Binding a DUF721 domain-containing protein with a helical minibinder

An arginine stands out from a helix of the target, a DUF721 domain-containing protein from a Gammaproteobacteria bacterium, beside a stretch of leucines and alanines. The starting design, a 91-residue minibinder, meets this surface with its second and third helices. All structures and binding effects described here are inferred by computation, not observed.

Target sequence: MSKSEAKSLSELIGASGSGLAGLAREARKRASLTDHLRSNISAPLGDGIQHCDLRPDGTLVVAATSPEWAAKLRYAEAELRSLCTDIGQTPMSVKVRVAS

Starting design: SRRLKRMIRRAIRLIDRVIRKLRRRLRRRPSTTDTTIVNGLRRVRRFLRRLLRRMLREGNDEETEEDRELLAVVIEFYRILQYYMRRQFDN

A model of the two together, with the target as the first chain:
């Protein structure tokens, strides 16, 4: 395989009219939010975060890896809000759930 | 490379699942956004199918630097599509 195949595929995904460029951008934003919260929340709480999503209505949804982690994360709402503010996000509310 | 072939197959299967869900949603309510995404996914799937056919004809399992670069792109795409599917279709 030549280097052009990897570039060709990247260009297909990123083409402005593809619909996939917006998907890629949105997915990277959500991965970045999740990584920020996992990395910066008080240890060991980050181990309990599977992913995070800031909904259009302003709700930060934190998906915990277990019911035990969800219970702990619910007491950390103030810290979760503070960490979001660090990256320019201001959630209206926080919801912690157990990841399916 | 075996890793690359395996990951391409997984990506094609995920594309197929996402297209099926989008087409079902389109039957209920037309959407230019959903149609554009389906068409984009079809183009990526066509590219991946062509690539997989060529790799199977060649039969060489050696992993080159080009294979590693391509694998990284396929993995990133797979992860993007997984996030999209969860957001759009999971409750």
């Amino acid at each position: 395989m030549s280097k052009s195949e990897a570039k060709s595929l990247s260009e297909l995904i990123g083409a402005s009219g593809s619909g996939l460029a917006g998907l890629a951008r949105e997915a990277r934003k959500r991965a970045s939010l999740t990584d920020h919260l996992r990395s910066n929340i008080s240890a060991p709480l980050g181990d309990g975060i599977q992913h995070c999503d800031l909904r259009p209505d302003g709700t930060l949804v934190v998906a915990a890896t277990s019911p035990e982690w969800a219970a702990k994360l619910r007491y950390a709402e103030a810290e979760l809000r503070s960490l979001c503010t660090d990256i320019g996000q201001t959630p209206m509310s926080v919801k912690v759930r157990v990841a399916s | 490379s075996r890793r690359l072939k395996r990951m391409i197959r997984r990506a094609i299967r995920l594309i197929d699942r996402v297209i099926r869900k989008l087409r079902r949603r389109l039957r209920r309510r037309p959407s230019t956004t959903d149609t554009t995404i389906v068409n984009g996914l079809r183009r990526v799937r066509r590219f991946l199918r062509r690539l997989l056919r060529r790799m199977l004809r060649e039969g060489n399992d050696e992993e080159t630097e080009e294979d590693r670069e391509l694998l990284a792109v396929v993995i990133e795409f797979y992860r993007i599509l997984q996030y999209y599917m969860r957001r759009q279709f999971d409750n």

Each variant carries one mutation in the binder and is compared with the running best, initially the starting design.

(1) In our computational screen, T36S is predicted to leave binding about unchanged. In the binder's second helix, Thr36 only grazes the target's loop from Gly17 to Gly19. Serine forms a hydrogen bond to the Gly19 backbone, without evident benefit, and is not kept.

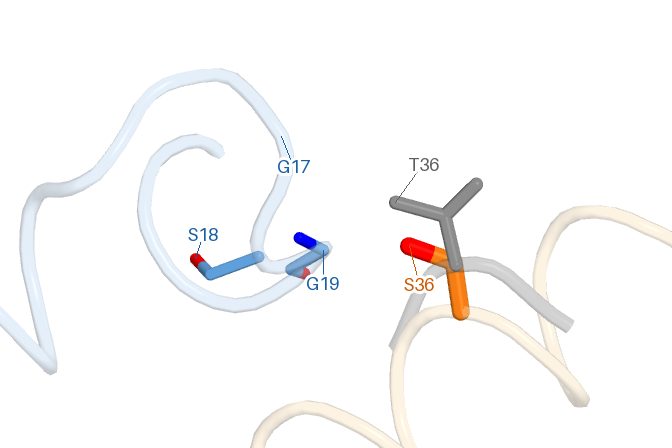
T36S beside target Gly17, Ser18 and Gly19, with the old side chain in gray, the new one in orange and target residues in blue. Dashes in these pictures mark polar contacts in a single prediction; the description keeps to bonds found in a majority of the models.

(2) With R87K, the running best is expected to remain the better binder. Arg87, in the third helix, forms a salt bridge with target Asp53 while lying near the like-charged target Arg30. The lysine variant has no reliable modelled pose, so preserving the charge appears insufficient.

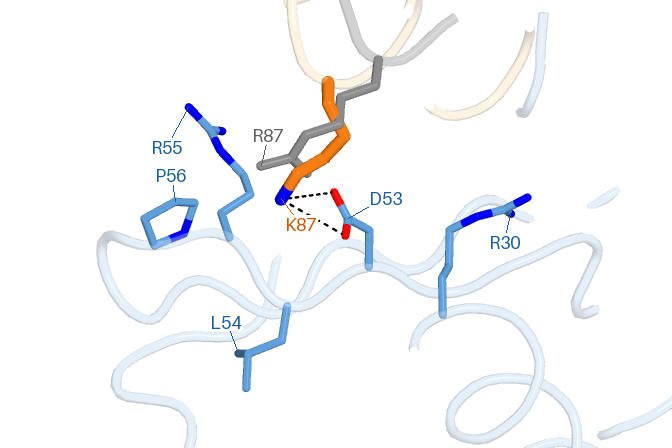
R87K near target Arg30, Asp53 and Pro56.

(3) R43K can be regarded as neutral for predicted binding. Arg43, in the second helix, brushes target Leu12 and Ser18, whereas lysine packs against Leu12, and binder Arg87 gains contact with target Pro56. These adjustments seem to matter little, and arginine stays.

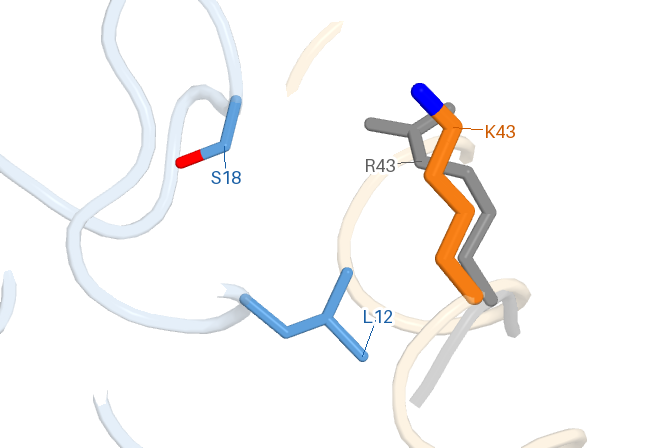
R43K beside target Leu12 and Ser18.

(4) E76K is predicted to weaken binding. Glu76, in the third helix, forms a salt bridge with the target's projecting arginine, Arg28. Lysine would replace that attraction with repulsion, which may explain why the variant cannot be placed with confidence. Glutamate stays.

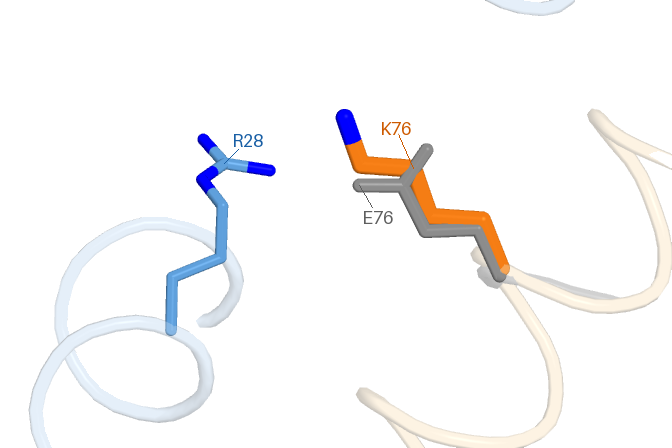
E76K overlaid on the earlier design's pose, with target Arg28.

(5) Against I80D, the running best is expected to keep its advantage. Ile80, in the third helix, rests on target Leu23, Ala24 and Ala27. No dependable pose emerges with aspartate, probably because covering this nonpolar patch with a charge costs both packing and hydration.

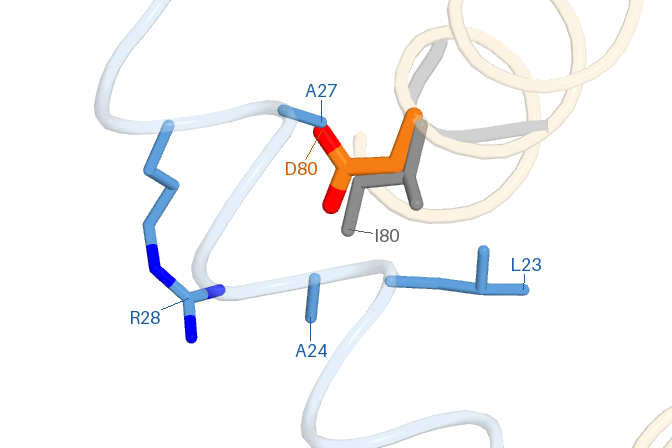
I80D overlaid on the earlier design's pose, with target Leu23, Ala24, Ala27 and Arg28.

(6) I37H amounts to a downgrade in predicted binding. Ile37, in the second helix, lies against target Gly19 and Leu23. Histidine leaves the pose uncertain and is discarded; its flat, polar ring may fit here less well than a branched hydrocarbon.

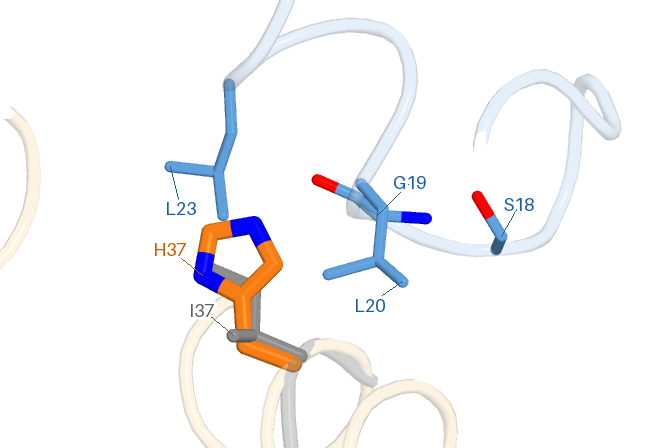
I37H overlaid on the earlier design's pose, with target Gly19, Leu20 and Leu23.

(7) In the computations, R86W strengthens predicted binding. Arg86, late in the third helix, has no lasting contact with the target. Tryptophan packs against Asp53 and Val61 on the target's strands, so its broad ring plausibly extends the interface. This variant becomes the running best.

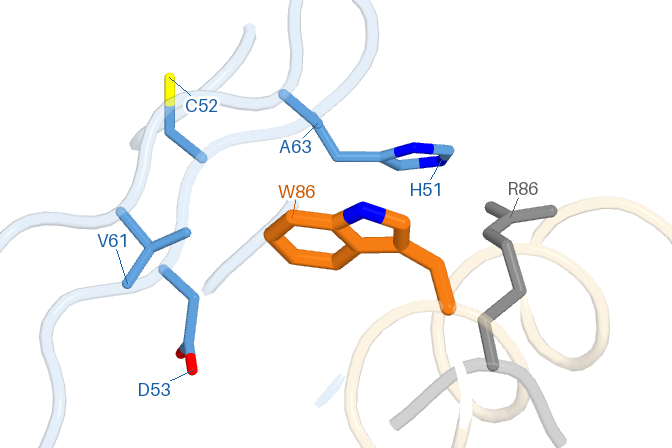
R86W with target His51, Cys52, Asp53, Val61 and Ala63.

(8) With L51T, the running best is expected to be roughly matched. Leu51, in the second helix, packs against target Glu5. Threonine forms a hydrogen bond to it instead, and binder Leu70 gains contact with target Leu9. The exchange seems even, and leucine stays.

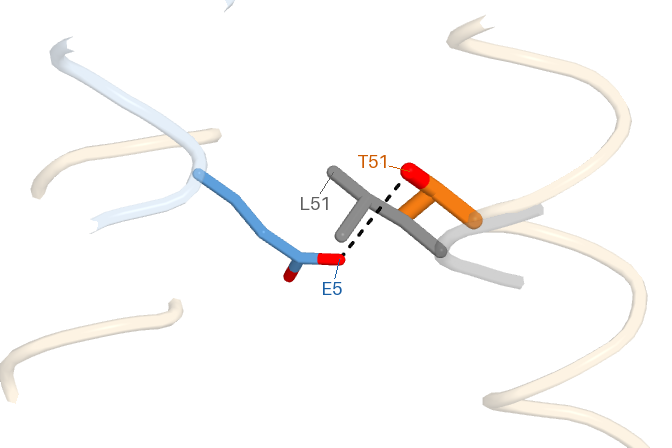
L51T beside target Glu5.

(9) N91S is best read as neutral for predicted binding. The binder's terminal Asn91 makes a backbone hydrogen bond with target Arg97, while serine holds no persistent contact. Binder Asp90 gains a salt bridge with Arg97 and binder Arg87 meets target Pro56, perhaps compensating. Asparagine stays.

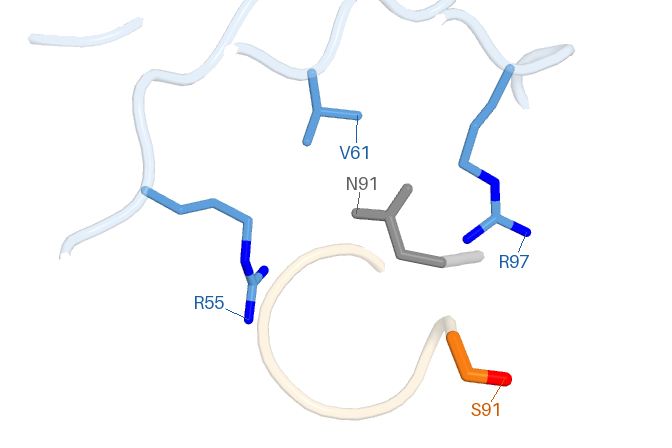
N91S near target Arg55, Val61 and Arg97.

(10) G40Y is predicted to weaken binding greatly. Gly40, in the second helix, lightly touches target Ser18 and Leu20. The tyrosine variant finds no convincing pose, suggesting that the helix passes too close to the target to admit a large ring. Glycine stays.

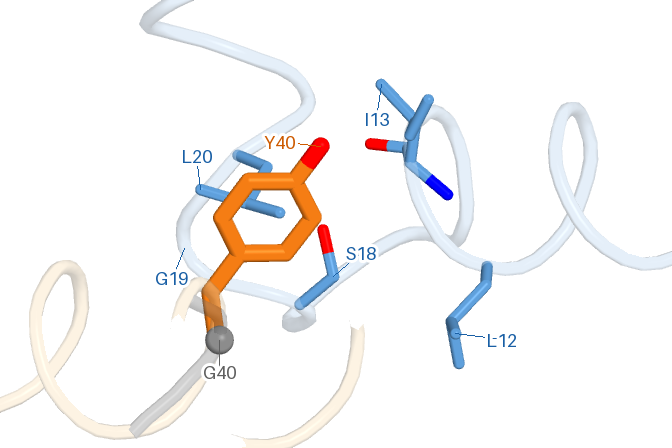
G40Y overlaid on the earlier design's pose, with target Leu12, Ser18, Gly19 and Leu20.

(11) With R87A, the running best is expected to be outperformed. Arg87 now forms salt bridges with target Glu26 and Asp53. Alanine gives these up and packs against target Arg30, while binder Tyr83 gains contact with target Ala31. Given the lysine result, removing a long, positive side chain from beside Arg30 may be worth more than the salt bridges. R87A joins R86W in the running best.

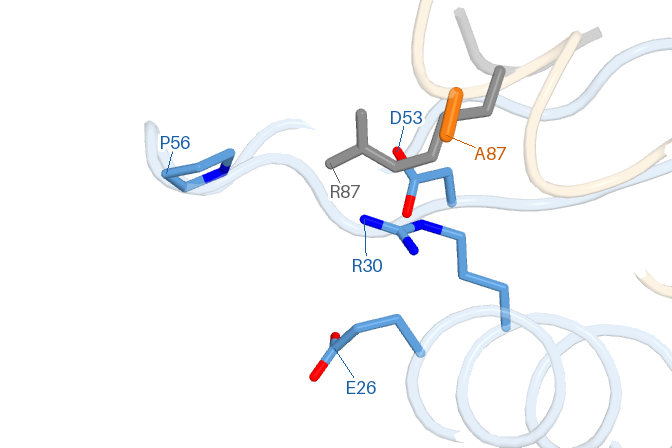
R87A with target Glu26, Arg30, Asp53 and Pro56.

(12) I80R represents a large downgrade in predicted binding. Arginine keeps the isoleucine's contacts with target Ala24 and Ala27, but leaves Leu23 and brings positive charge near Arg28. Binder Glu76 loses its salt bridge with Arg28, and new contacts at binder Thr36, Glu66 and Leu70 do not compensate. Together with I80D, this suggests that neither charge suits the position, and isoleucine stays.

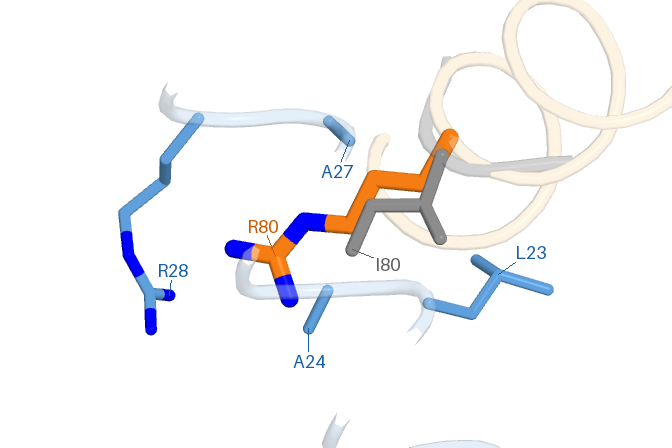
I80R with target Leu23, Ala24, Ala27 and Arg28.

(13) I37M is computed to weaken binding sharply. In the running best, Ile37 packs against target Gly19; methionine also reaches Leu20 and Leu23. However, binder Val73 loses target Ala6, and binder Tyr83 loses target Ala27 and Ala31. As histidine also fares worse, isoleucine's compact shape may help seat both helices, and it is retained.

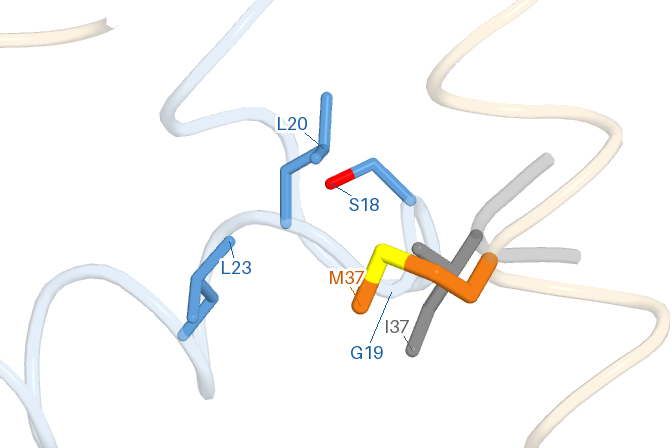
I37M with target Gly19, Leu20 and Leu23.

(14) With Y83I, the running best is expected to be far surpassed. Tyr83, in the third helix, packs against target Ala27, Arg30, Ala31 and His51, and forms a hydrogen bond to Thr34. Isoleucine keeps only the Ala27, Arg30 and Ala31 contacts. Elsewhere, binder Asn91 gains target Val61 and binder Ile80 loses target Leu23. The contacts alone do not explain so large a gain, though a smaller side chain may nest better against the target helix. Y83I is carried forward.

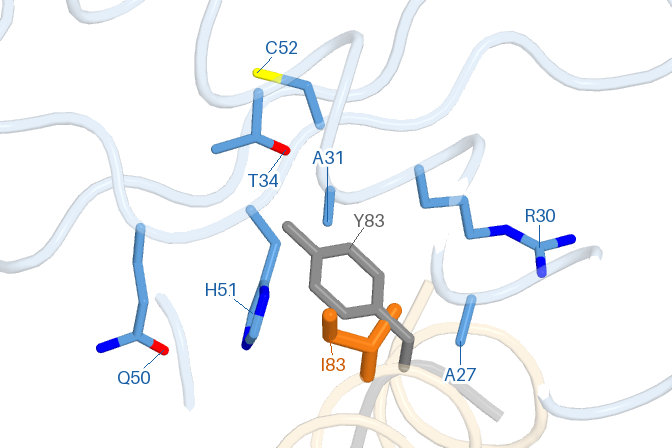
Y83I with target Ala27, Arg30, Ala31, Thr34 and His51.

(15) E76D counts as neutral for predicted binding. Aspartate preserves the salt bridge with target Arg28 despite its shorter reach. Set beside E76K, this suggests that charge matters more than length here. Glutamate stays.

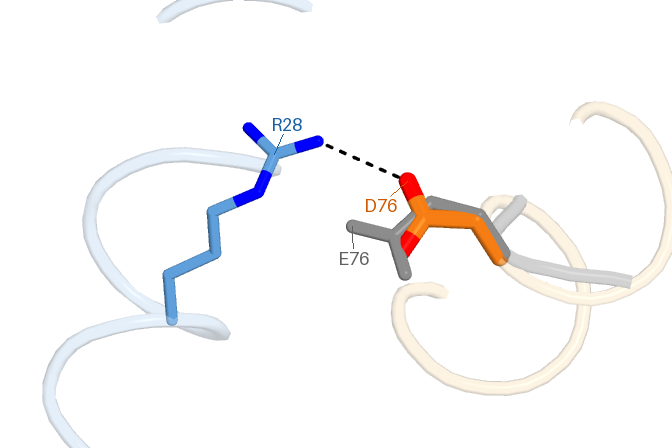
E76D with target Arg28.

(16) In our screen, A87D is predicted to weaken binding substantially. Aspartate keeps alanine's packing against target Arg30 and adds a salt bridge to it, but lies close to the negative target Asp53. Binder Trp86 loses target Cys52, and binder Asn91 loses hydrogen bonds to target Asp53 and Arg55, despite new contacts at binder Glu66 and Ile80. Between oppositely charged neighbours, either charge probably meets some repulsion, so alanine stays.

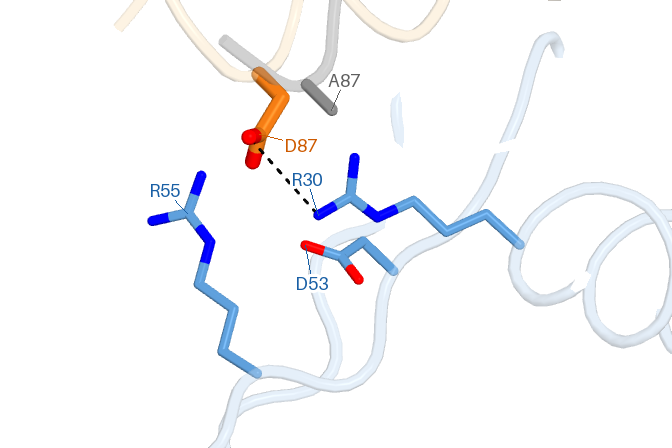
A87D with target Arg30, Asp53 and Arg55.

The best design overall is variant 14, which combines R86W, R87A and Y83I. It is predicted to bind far better than the starting design, with a confidently modelled interface.

Final design: SRRLKRMIRRAIRLIDRVIRKLRRRLRRRPSTTDTTIVNGLRRVRRFLRRLLRRMLREGNDEETEEDRELLAVVIEFYRILQIYMWAQFDN

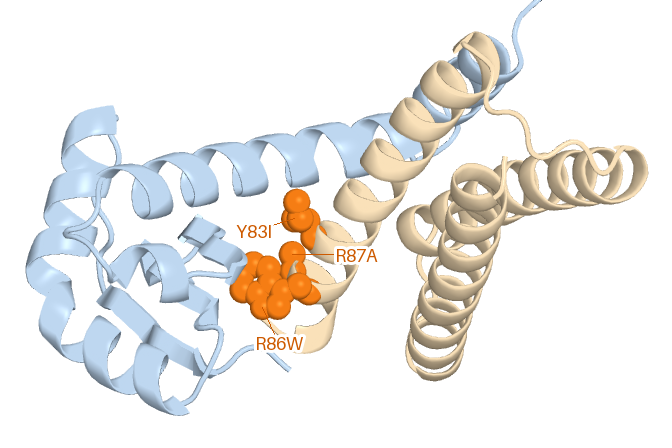
The whole final complex, with the target in pale blue, the binder in pale orange and side chains that differ from the start as orange spheres.

The predictions favor a largely nonpolar face against the target's helices. Binder Ile37 covers target Gly19 and Leu23, while binder Ile80 and Ile83 follow the target helix from Ala24 to Ala31; isoleucine is the preferred residue tried at each. Binder Leu41, Phe47, Leu70, Val73, Phe77, Leu81 and Tyr84 complete this face, and binder Arg54 pairs with target Glu5, although these positions are untested.

The predictions also favor an acidic residue at binder position 76 opposite target Arg28, tryptophan at 86 on the target's strands, and a small, uncharged residue at 87 beside target Arg30 and Asp53. Binder positions 36, 43, 51 and 91 tolerate the substitutions tried. The choices to avoid are a bulky ring at 40, histidine or methionine at 37, a positive charge at 76, and either charge at 80 or 87.